# Designing a minibinder for leucine-responsive regulatory protein

The target is leucine-responsive regulatory protein from Pseudomonadota.

Target sequence: MSKLDKIDKTILSVLQEDARITNLDIAKKVGLSASACLRRVTSLEKSGIIQSYNAEFDLSKLGHDVLVLVRITLQGQSAAMMSEFEEAAKQIPQILACFLIAGEEDYLLRIAAKDVTDFGKIHANYLSALPNVLRMESNFVLRPVFNRGLDANTF

Starting binder: SKEKEESERRFKEFLKLVAEALKLYRADPSVDLEKEGFTNLPIIWRKDEKGNGYFEFTIKLKQ

Backbone model:
Amino acid sequence: MSKLDKIDKTILSVLQEDARITNLDIAKKVGLSASACLRRVTSLEKSGIIQSYNAEFDLSKLGHDVLVLVRITLQGQSAAMMSEFEEAAKQIPQILACFLIAGEEDYLLRIAAKDVTDFGKIHANYLSALPNVLRMESNFVLRPVFNRGLDANTF
Amino acid sequence: SKEKEESERRFKEFLKLVAEALKLYRADPSVDLEKEGFTNLPIIWRKDEKGNGYFEFTIKLKQ
């Protein structure tokens, strides 16, 4: 994989700030022709450095006011048990993130709900049905302080 | 069953406590939730040896 040069890092930084920016405007900011800029952006996409372009929503404005962190302990740590849990968790759209972690717990989930009552329903209908679970500890987020990507200048 | 209905009722009452704590904090982030009597907000759920799920929580009463 080619090392990122300064122009590549600037392109990533600009896209990180505004992914709807036109290729022409990126090119102006980095001092490239439109065609040279397009080649660099395409290369970053094809290499997988840029994984995807997505909208980020303010979930509170969309009626999802509650965020919950759920720590999961499985009945065992076999590859089969982990795979079954992970595949089932992927099917639950309210689970925003799932991390296999080191330590006493096995997974950390980030879950969005409309309110606390809705989380109770999500728990009863979906979380309790996840396979191979021994224990879940759910912690309600009092305030999301920030969530952001790694600054492109730190690469 | 009466036991299942009572358990669901108690879970809903616990969820009301959590909702009240969140509402209080959002109205005034400087509030000390512990001083307002909102302790042990986590929901713990476990399966027993027979595969039955149940909730566990600890309540600390201020004197």
């Amino acid at each position: 994989m080619s090392k990122l040069d300064k122009i590549d890092k600037t392109i990533l930084s600009v896209l990180q700030e505004d992914a709807r920016i036109t290729n022409l405007d990126i090119a102006k900011k980095v001092g490239l022709s439109a065609s040279a800029c397009l080649r660099r952006v395409t290369s970053l996409e094809k290499s997988g450095i840029i994984q995807s372009y997505n909208a980020e929503f303010d979930l509170s404005k969309l009626g999802h006011d509650v965020l919950v962190l759920v720590r999961i302990t499985l009945q065992g740590q076999s590859a089969a048990m982990m795979s079954e849990f992970e595949e089932a968790a992927k099917q639950i759209p309210q689970i925003l993130a799932c991390f296999l972690i080191a330590g006493e717990e096995d997974y950390l989930l980030r879950i969005a709900a409309k309110d606390v009552t809705d989380f109770g329903k999500i728990h009863a209908n979906y979380l309790s049905a996840l396979p191979n679970v021994l224990r879940m500890e759910s912690n309600f987020v009092l305030r999301p302080v920030f969530n952001r990507g790694l600054d492109a200048n730190t690469f | 069953s009466k036991e299942k209905e009572e358990s669901e009722r108690r879970f809903k009452e616990f969820l009301k406590l959590v909702a009240e704590a969140l509402k209080l904090y959002r109205a005034d982030p400087s509030v000390d939730l512990e001083k307002e009597g909102f302790t042990n907000l986590p929901i713990i759920w476990r399966k027993d040896e027979k595969g039955n799920g149940y909730f566990e929580f600890t309540i600390k009463l201020k004197q």

All structures and binding effects here are computed, not measured.

## 1. Arg46→Glu

Arg46→Glu in the binder is predicted to leave the complex about as stable as before. Arg46, on the binder's first strand, lies against the target's Arg135, pairing two positive charges. Glutamate keeps the packing and forms a salt bridge, yet the better charge match brings no clear gain. The starting design remains the incumbent, the best so far.

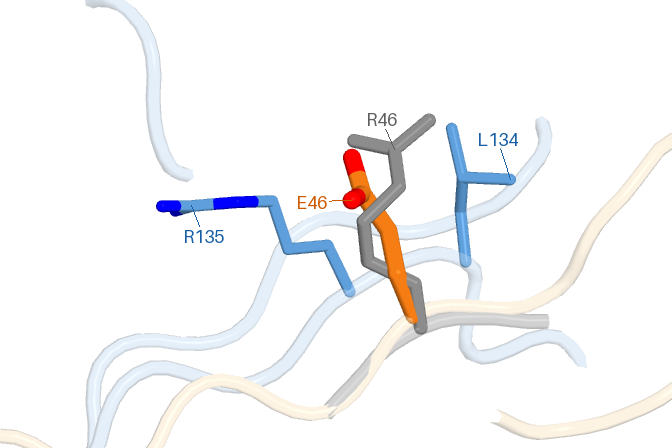
Arg46→Glu beside target Leu134 and Arg135, with the old side chain gray, the new one orange and target residues blue. These views use one predicted model apiece and draw its polar contacts as dashes; some don't hold up in repeat predictions, and the text doesn't count them.

## 2. Ile43→Ala/Lys47→Glu

Judged against the incumbent, this design's predicted hold is looser. Both positions pair with the target through backbone hydrogen bonds, Ile43 with Ser138 and Lys47 with Leu134. Ile43 also rests on target Phe119 and Phe140, which alanine is probably too short to cover. The variant cannot be placed reliably, and the two effects cannot be separated.

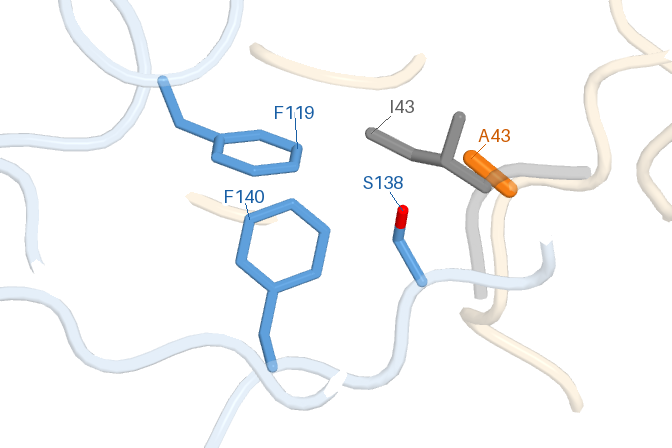
Ile43→Ala with target Phe119, Ser138 and Phe140.

## 3. Phe11→Ser

Phe11→Ser is expected to weaken the complex. Phe11, in the binder's helix, lies over target Gly120. Glycine has no side chain, so it leaves room that a ring can fill and a small polar serine presumably cannot. The binding mode becomes uncertain.

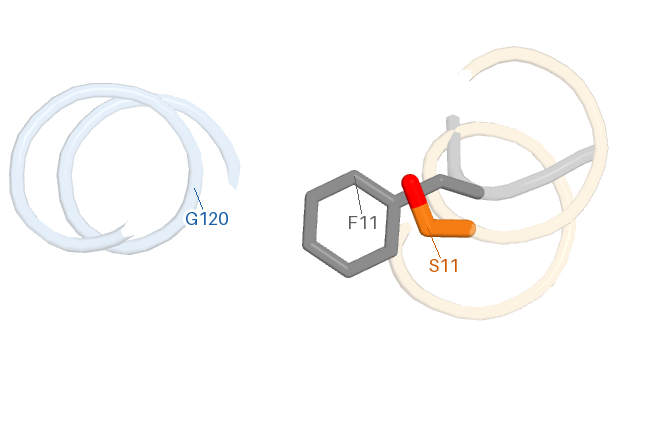
Phe11→Ser next to target Gly120.

## 4. Gly37→Glu

Following Gly37→Glu, the binder is predicted to bind more weakly, with no dependable placement. This loop glycine has no steady contact with the target, so the interface does not explain the loss. The loop may need a backbone shape that glycine adopts more easily.

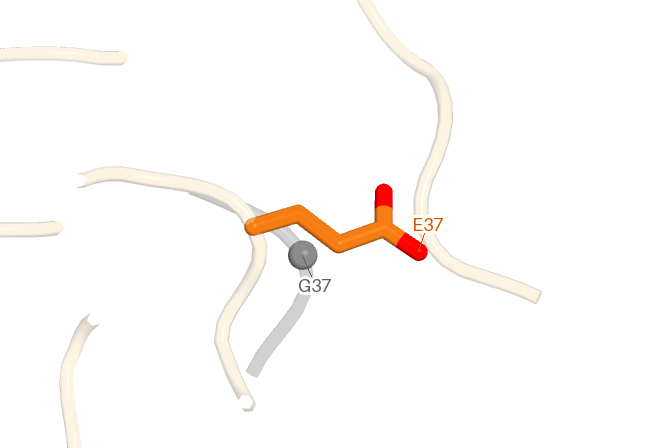
Gly37→Glu, with no target residue close enough to draw.

## 5. Trp45→Ile

Trp45→Ile destabilizes the modelled complex and leaves its geometry uncertain. From the binder's first strand, Trp45 touches target His123, Ser128, Val133 and Met136, and its backbone hydrogen-bonds to Met136. Isoleucine is hydrophobic and suits strands, but probably cannot span the same surface.

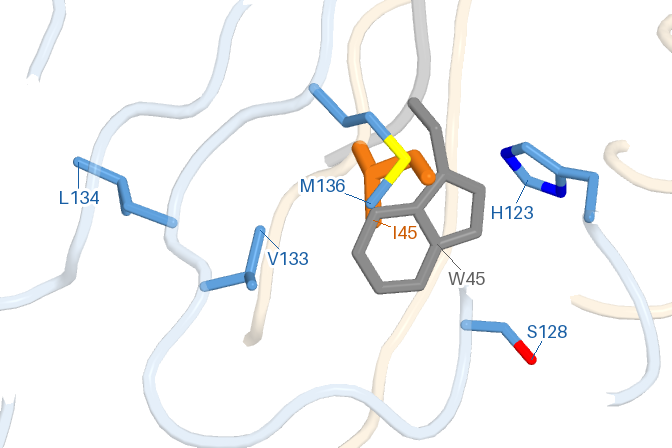
Trp45→Ile among target His123, Ser128, Val133, Leu134 and Met136.

## 6. Tyr25→Glu/Arg46→Phe

This design's predicted hold is far looser than the incumbent's. Tyr25, in the binder's helix, lies against target Leu142 and Arg143 and hydrogen-bonds to the latter. Glutamate gives up that aromatic surface, while phenylalanine at 46 offers target Arg135 no complementary charge. No reliable arrangement emerges, and either mutation could be responsible.

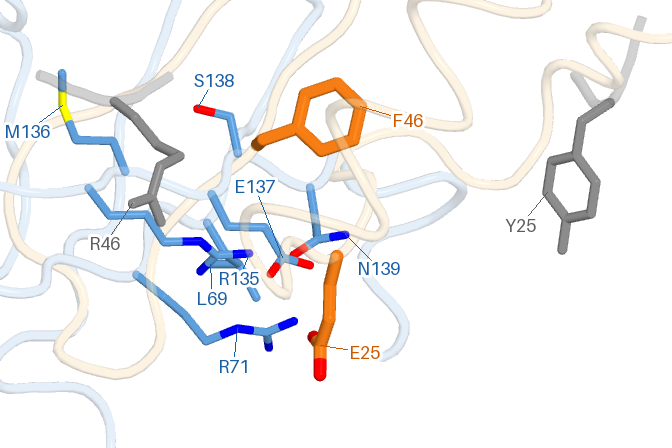
Tyr25→Glu/Arg46→Phe laid onto the earlier design's pose, with target residues including Arg135, Met136 and Glu137.

## 7. Pro42→Ser

Pro42→Ser is expected to strengthen the complex. Pro42, in the loop just before the binder's first strand, rests on target Glu137. Serine only grazes Glu137, Ser138 and Asn139, while the binder's Arg26 gains packing against target Asp65. Releasing proline's rigid backbone may let the binder settle better, and a hydroxyl suits these polar neighbors. This design becomes the incumbent.

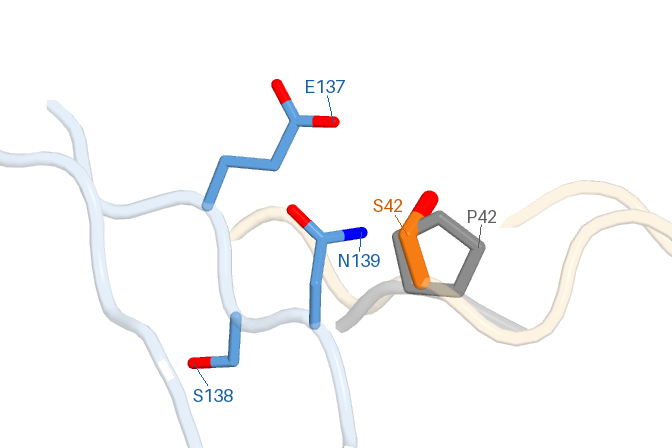
Pro42→Ser beside target Glu137, Ser138 and Asn139.

## 8. Ala19→Ser/Ser42→Pro

Following these mutations, predicted binding is weaker. Serine at helix position 19 still touches target Val116, as alanine did, and the restored proline again rests on Glu137. Binder Ile43 regains target Phe119, but binder Phe11 loses His123 and Arg26 loses its packing on Asp65. Undoing the previous gain could explain the result, so the cost of Ser19 is unknown.

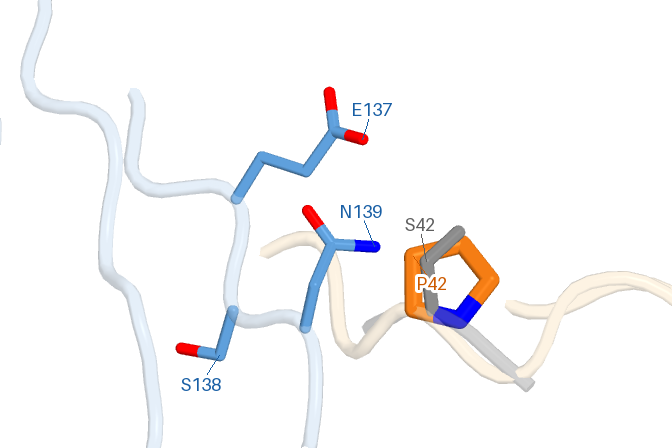
Ser42→Pro beside target Glu137, Ser138 and Asn139.

## 9. Phe11→Asn/Trp45→Ala

Together, these mutations greatly destabilize the modelled complex, leaving no trustworthy pose. In the incumbent, Phe11 covers target Gly120 and His123, and Trp45 also touches His123. Two neighboring aromatic contacts thus give way to small side chains. Their shares are unknown, though replacing either ring alone was unfavorable earlier.

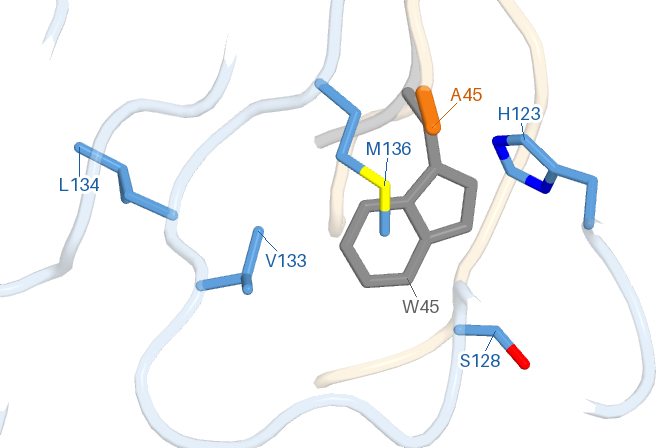
Trp45→Ala among target His123, Ser128, Val133, Leu134 and Met136.

## 10. Trp45→Ile

Made now alongside Ser42, Trp45→Ile gives a far looser predicted hold than the incumbent's. Again the binder cannot be placed with confidence. The result in both backgrounds suggests that the patch from target His123 to Met136 needs a broad ring, and that hydrophobicity alone is insufficient.

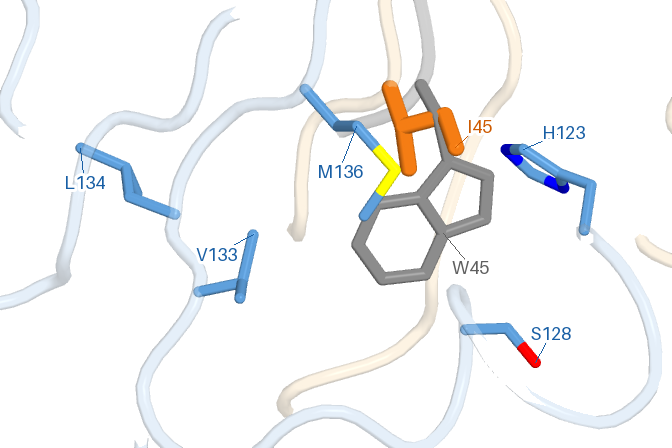
Trp45→Ile with target His123, Ser128, Val133, Leu134 and Met136.

## 11. Phe14→Gln

Phe14→Gln is expected to strengthen the complex. Neither side chain at this helix position steadily touches the target. The binder's adjacent Leu15 now reaches target Gly120, while Arg26 loses its packing on Asp65. A small shift of the helix might account for the gain, though the contacts do not settle it. Gln14 joins Ser42 in the incumbent.

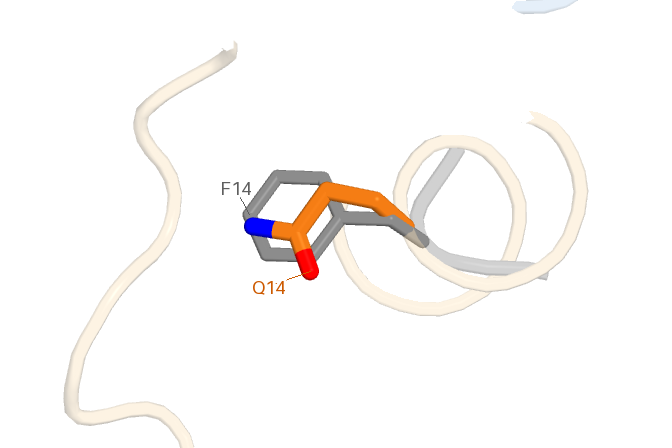
Phe14→Gln, with no target residue near enough to show.

## 12. Glu36→Lys

Following Glu36→Lys, predicted binding is about as strong as before. Neither residue at this loop position makes a lasting target contact, which probably explains why reversing the charge matters little. The incumbent stays.

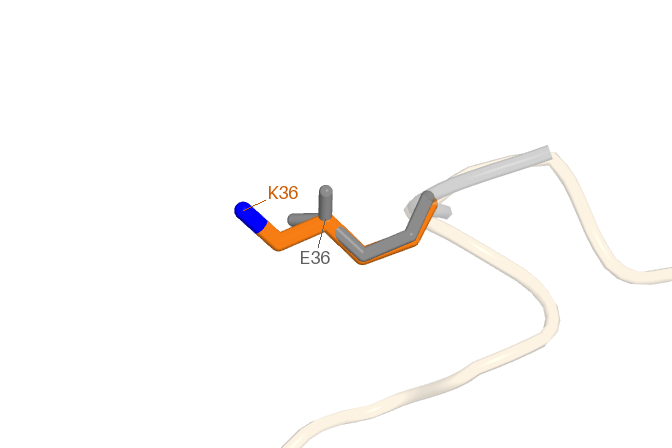
Glu36→Lys, with no target residue within drawing range.

## 13. Phe55→Met

Phe55→Met leaves the modelled complex essentially as stable. Phe55, on the binder's second strand, touches target His123, whereas methionine makes no steady contact. That interaction seems dispensable, perhaps because binder Phe11 and Trp45 also cover His123. The incumbent keeps Phe55.

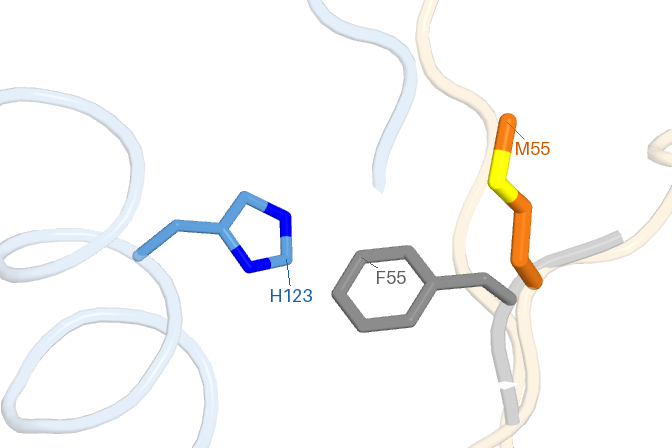
Phe55→Met beside target His123.

## 14. Arg26→Lys

Against the incumbent, this design's predicted hold is neither clearly firmer nor looser. Arg26, in the binder's helix, hydrogen-bonds to the backbone of target Asp65. Lysine keeps the charge but loses the contact, suggesting that this bond contributes little. Arg26 is retained.

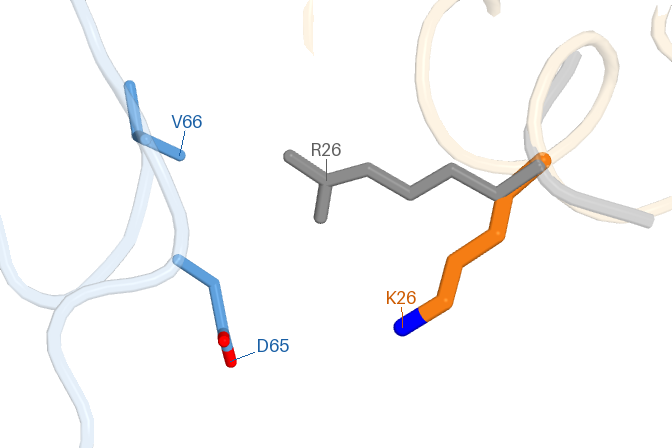
Arg26→Lys near target Asp65 and Val66.

## 15. Ile43→Arg

Ile43→Arg is expected to weaken the complex greatly, and its pose is unresolved. In the incumbent, Ile43 lies against target Phe140 while its backbone pairs with Ser138. A long, charged side chain probably fits poorly against that nonpolar surface and may disturb the strand pairing. This single mutation shows the sensitivity of position 43, which design 2 could not isolate.

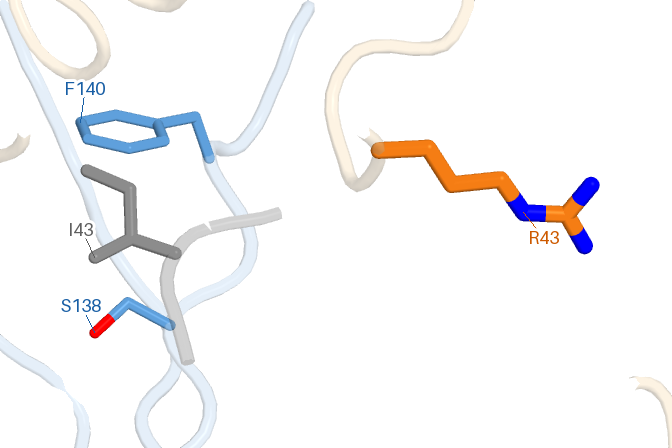
Ile43→Arg laid onto the earlier design's pose, with target Ser138 and Phe140.

## 16. Arg46→Glu/Phe57→Pro

Following these mutations, the binder is predicted to bind more strongly. Glu46 again replaces the like-charge pairing at target Arg135 with a salt bridge, and binder Ser42 gains packing on Glu137. Loop position 57 has no steady target contact before or after. Arg46→Glu alone made little difference in the starting design, and Phe57→Pro is untested alone, so neither can take the credit. Both enter the incumbent.

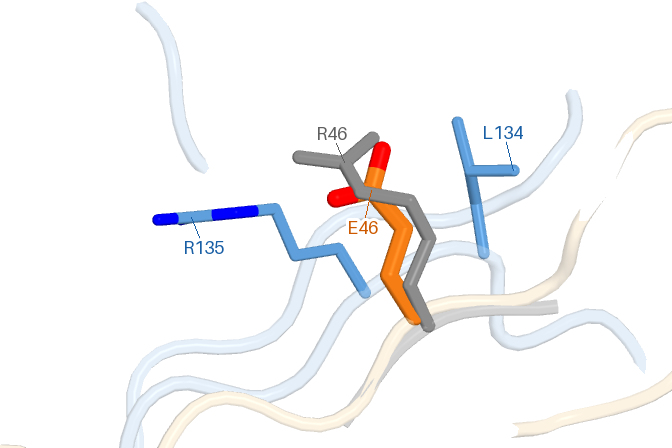
Arg46→Glu beside target Leu134 and Arg135.

## 17. Glu36→Lys/Asn40→Asp

These mutations leave the predicted stability of the complex about the same. Both loop positions lack steady target contacts before and after. Binder Tyr25 picks up packing against target Arg143, without evident benefit. The incumbent stands.

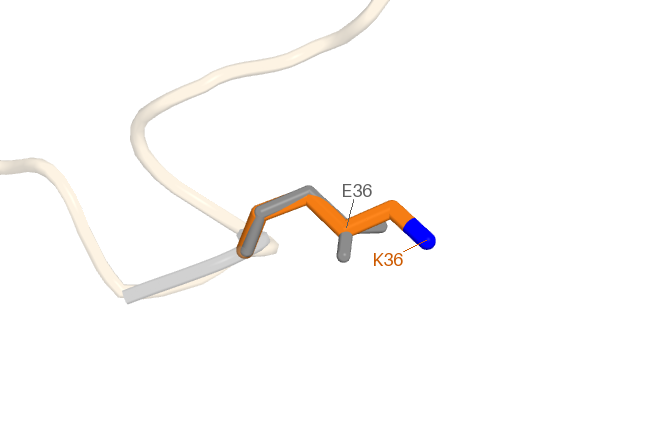
Glu36→Lys, with no target residue close enough to appear.

## What the target wants

Design 16 is the best overall, carrying Phe14→Gln/Pro42→Ser/Arg46→Glu/Phe57→Pro. Its interface is modelled with confidence, and its predicted binding is far better than the starting design's.

Final binder: SKEKEESERRFKEQLKLVAEALKLYRADPSVDLEKEGFTNLSIIWEKDEKGNGYFEPTIKLKQ

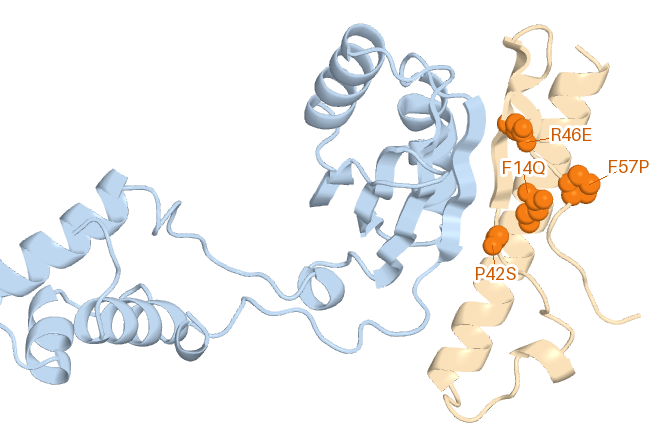
The final complex, with the target pale blue, the binder pale orange and side chains that differ from the start as orange spheres.

The predictions favor a binder strand whose backbone pairs with target Leu134, Met136 and Ser138. It needs a compact hydrophobic residue such as Ile43 against target Phe140, and the broad ring of Trp45 across His123, Ser128, Val133 and Met136. Just before the strand, serine is favored over proline at 42, and in the final model it hydrogen-bonds to target Glu137 and Asn139. Glu46 complements target Arg135, though its independent benefit is unproven.

The binder's helix supplies a largely nonpolar face. Phe11 covers target Gly120 and His123, and Leu15, Val18 and Ala19 surround Val116. Leu22 and Tyr25, with Leu33 from the loop, meet target Leu142. Of these, only position 11 was tested alone, and it favors the ring over serine.

Away from the interface, the predictions prefer glutamine to phenylalanine at binder position 14, and they tolerate the changes tried at 26, 36, 40 and 55. They argue against shrinking Phe11 or Trp45, putting arginine at 43, or replacing the loop's Gly37 with glutamate.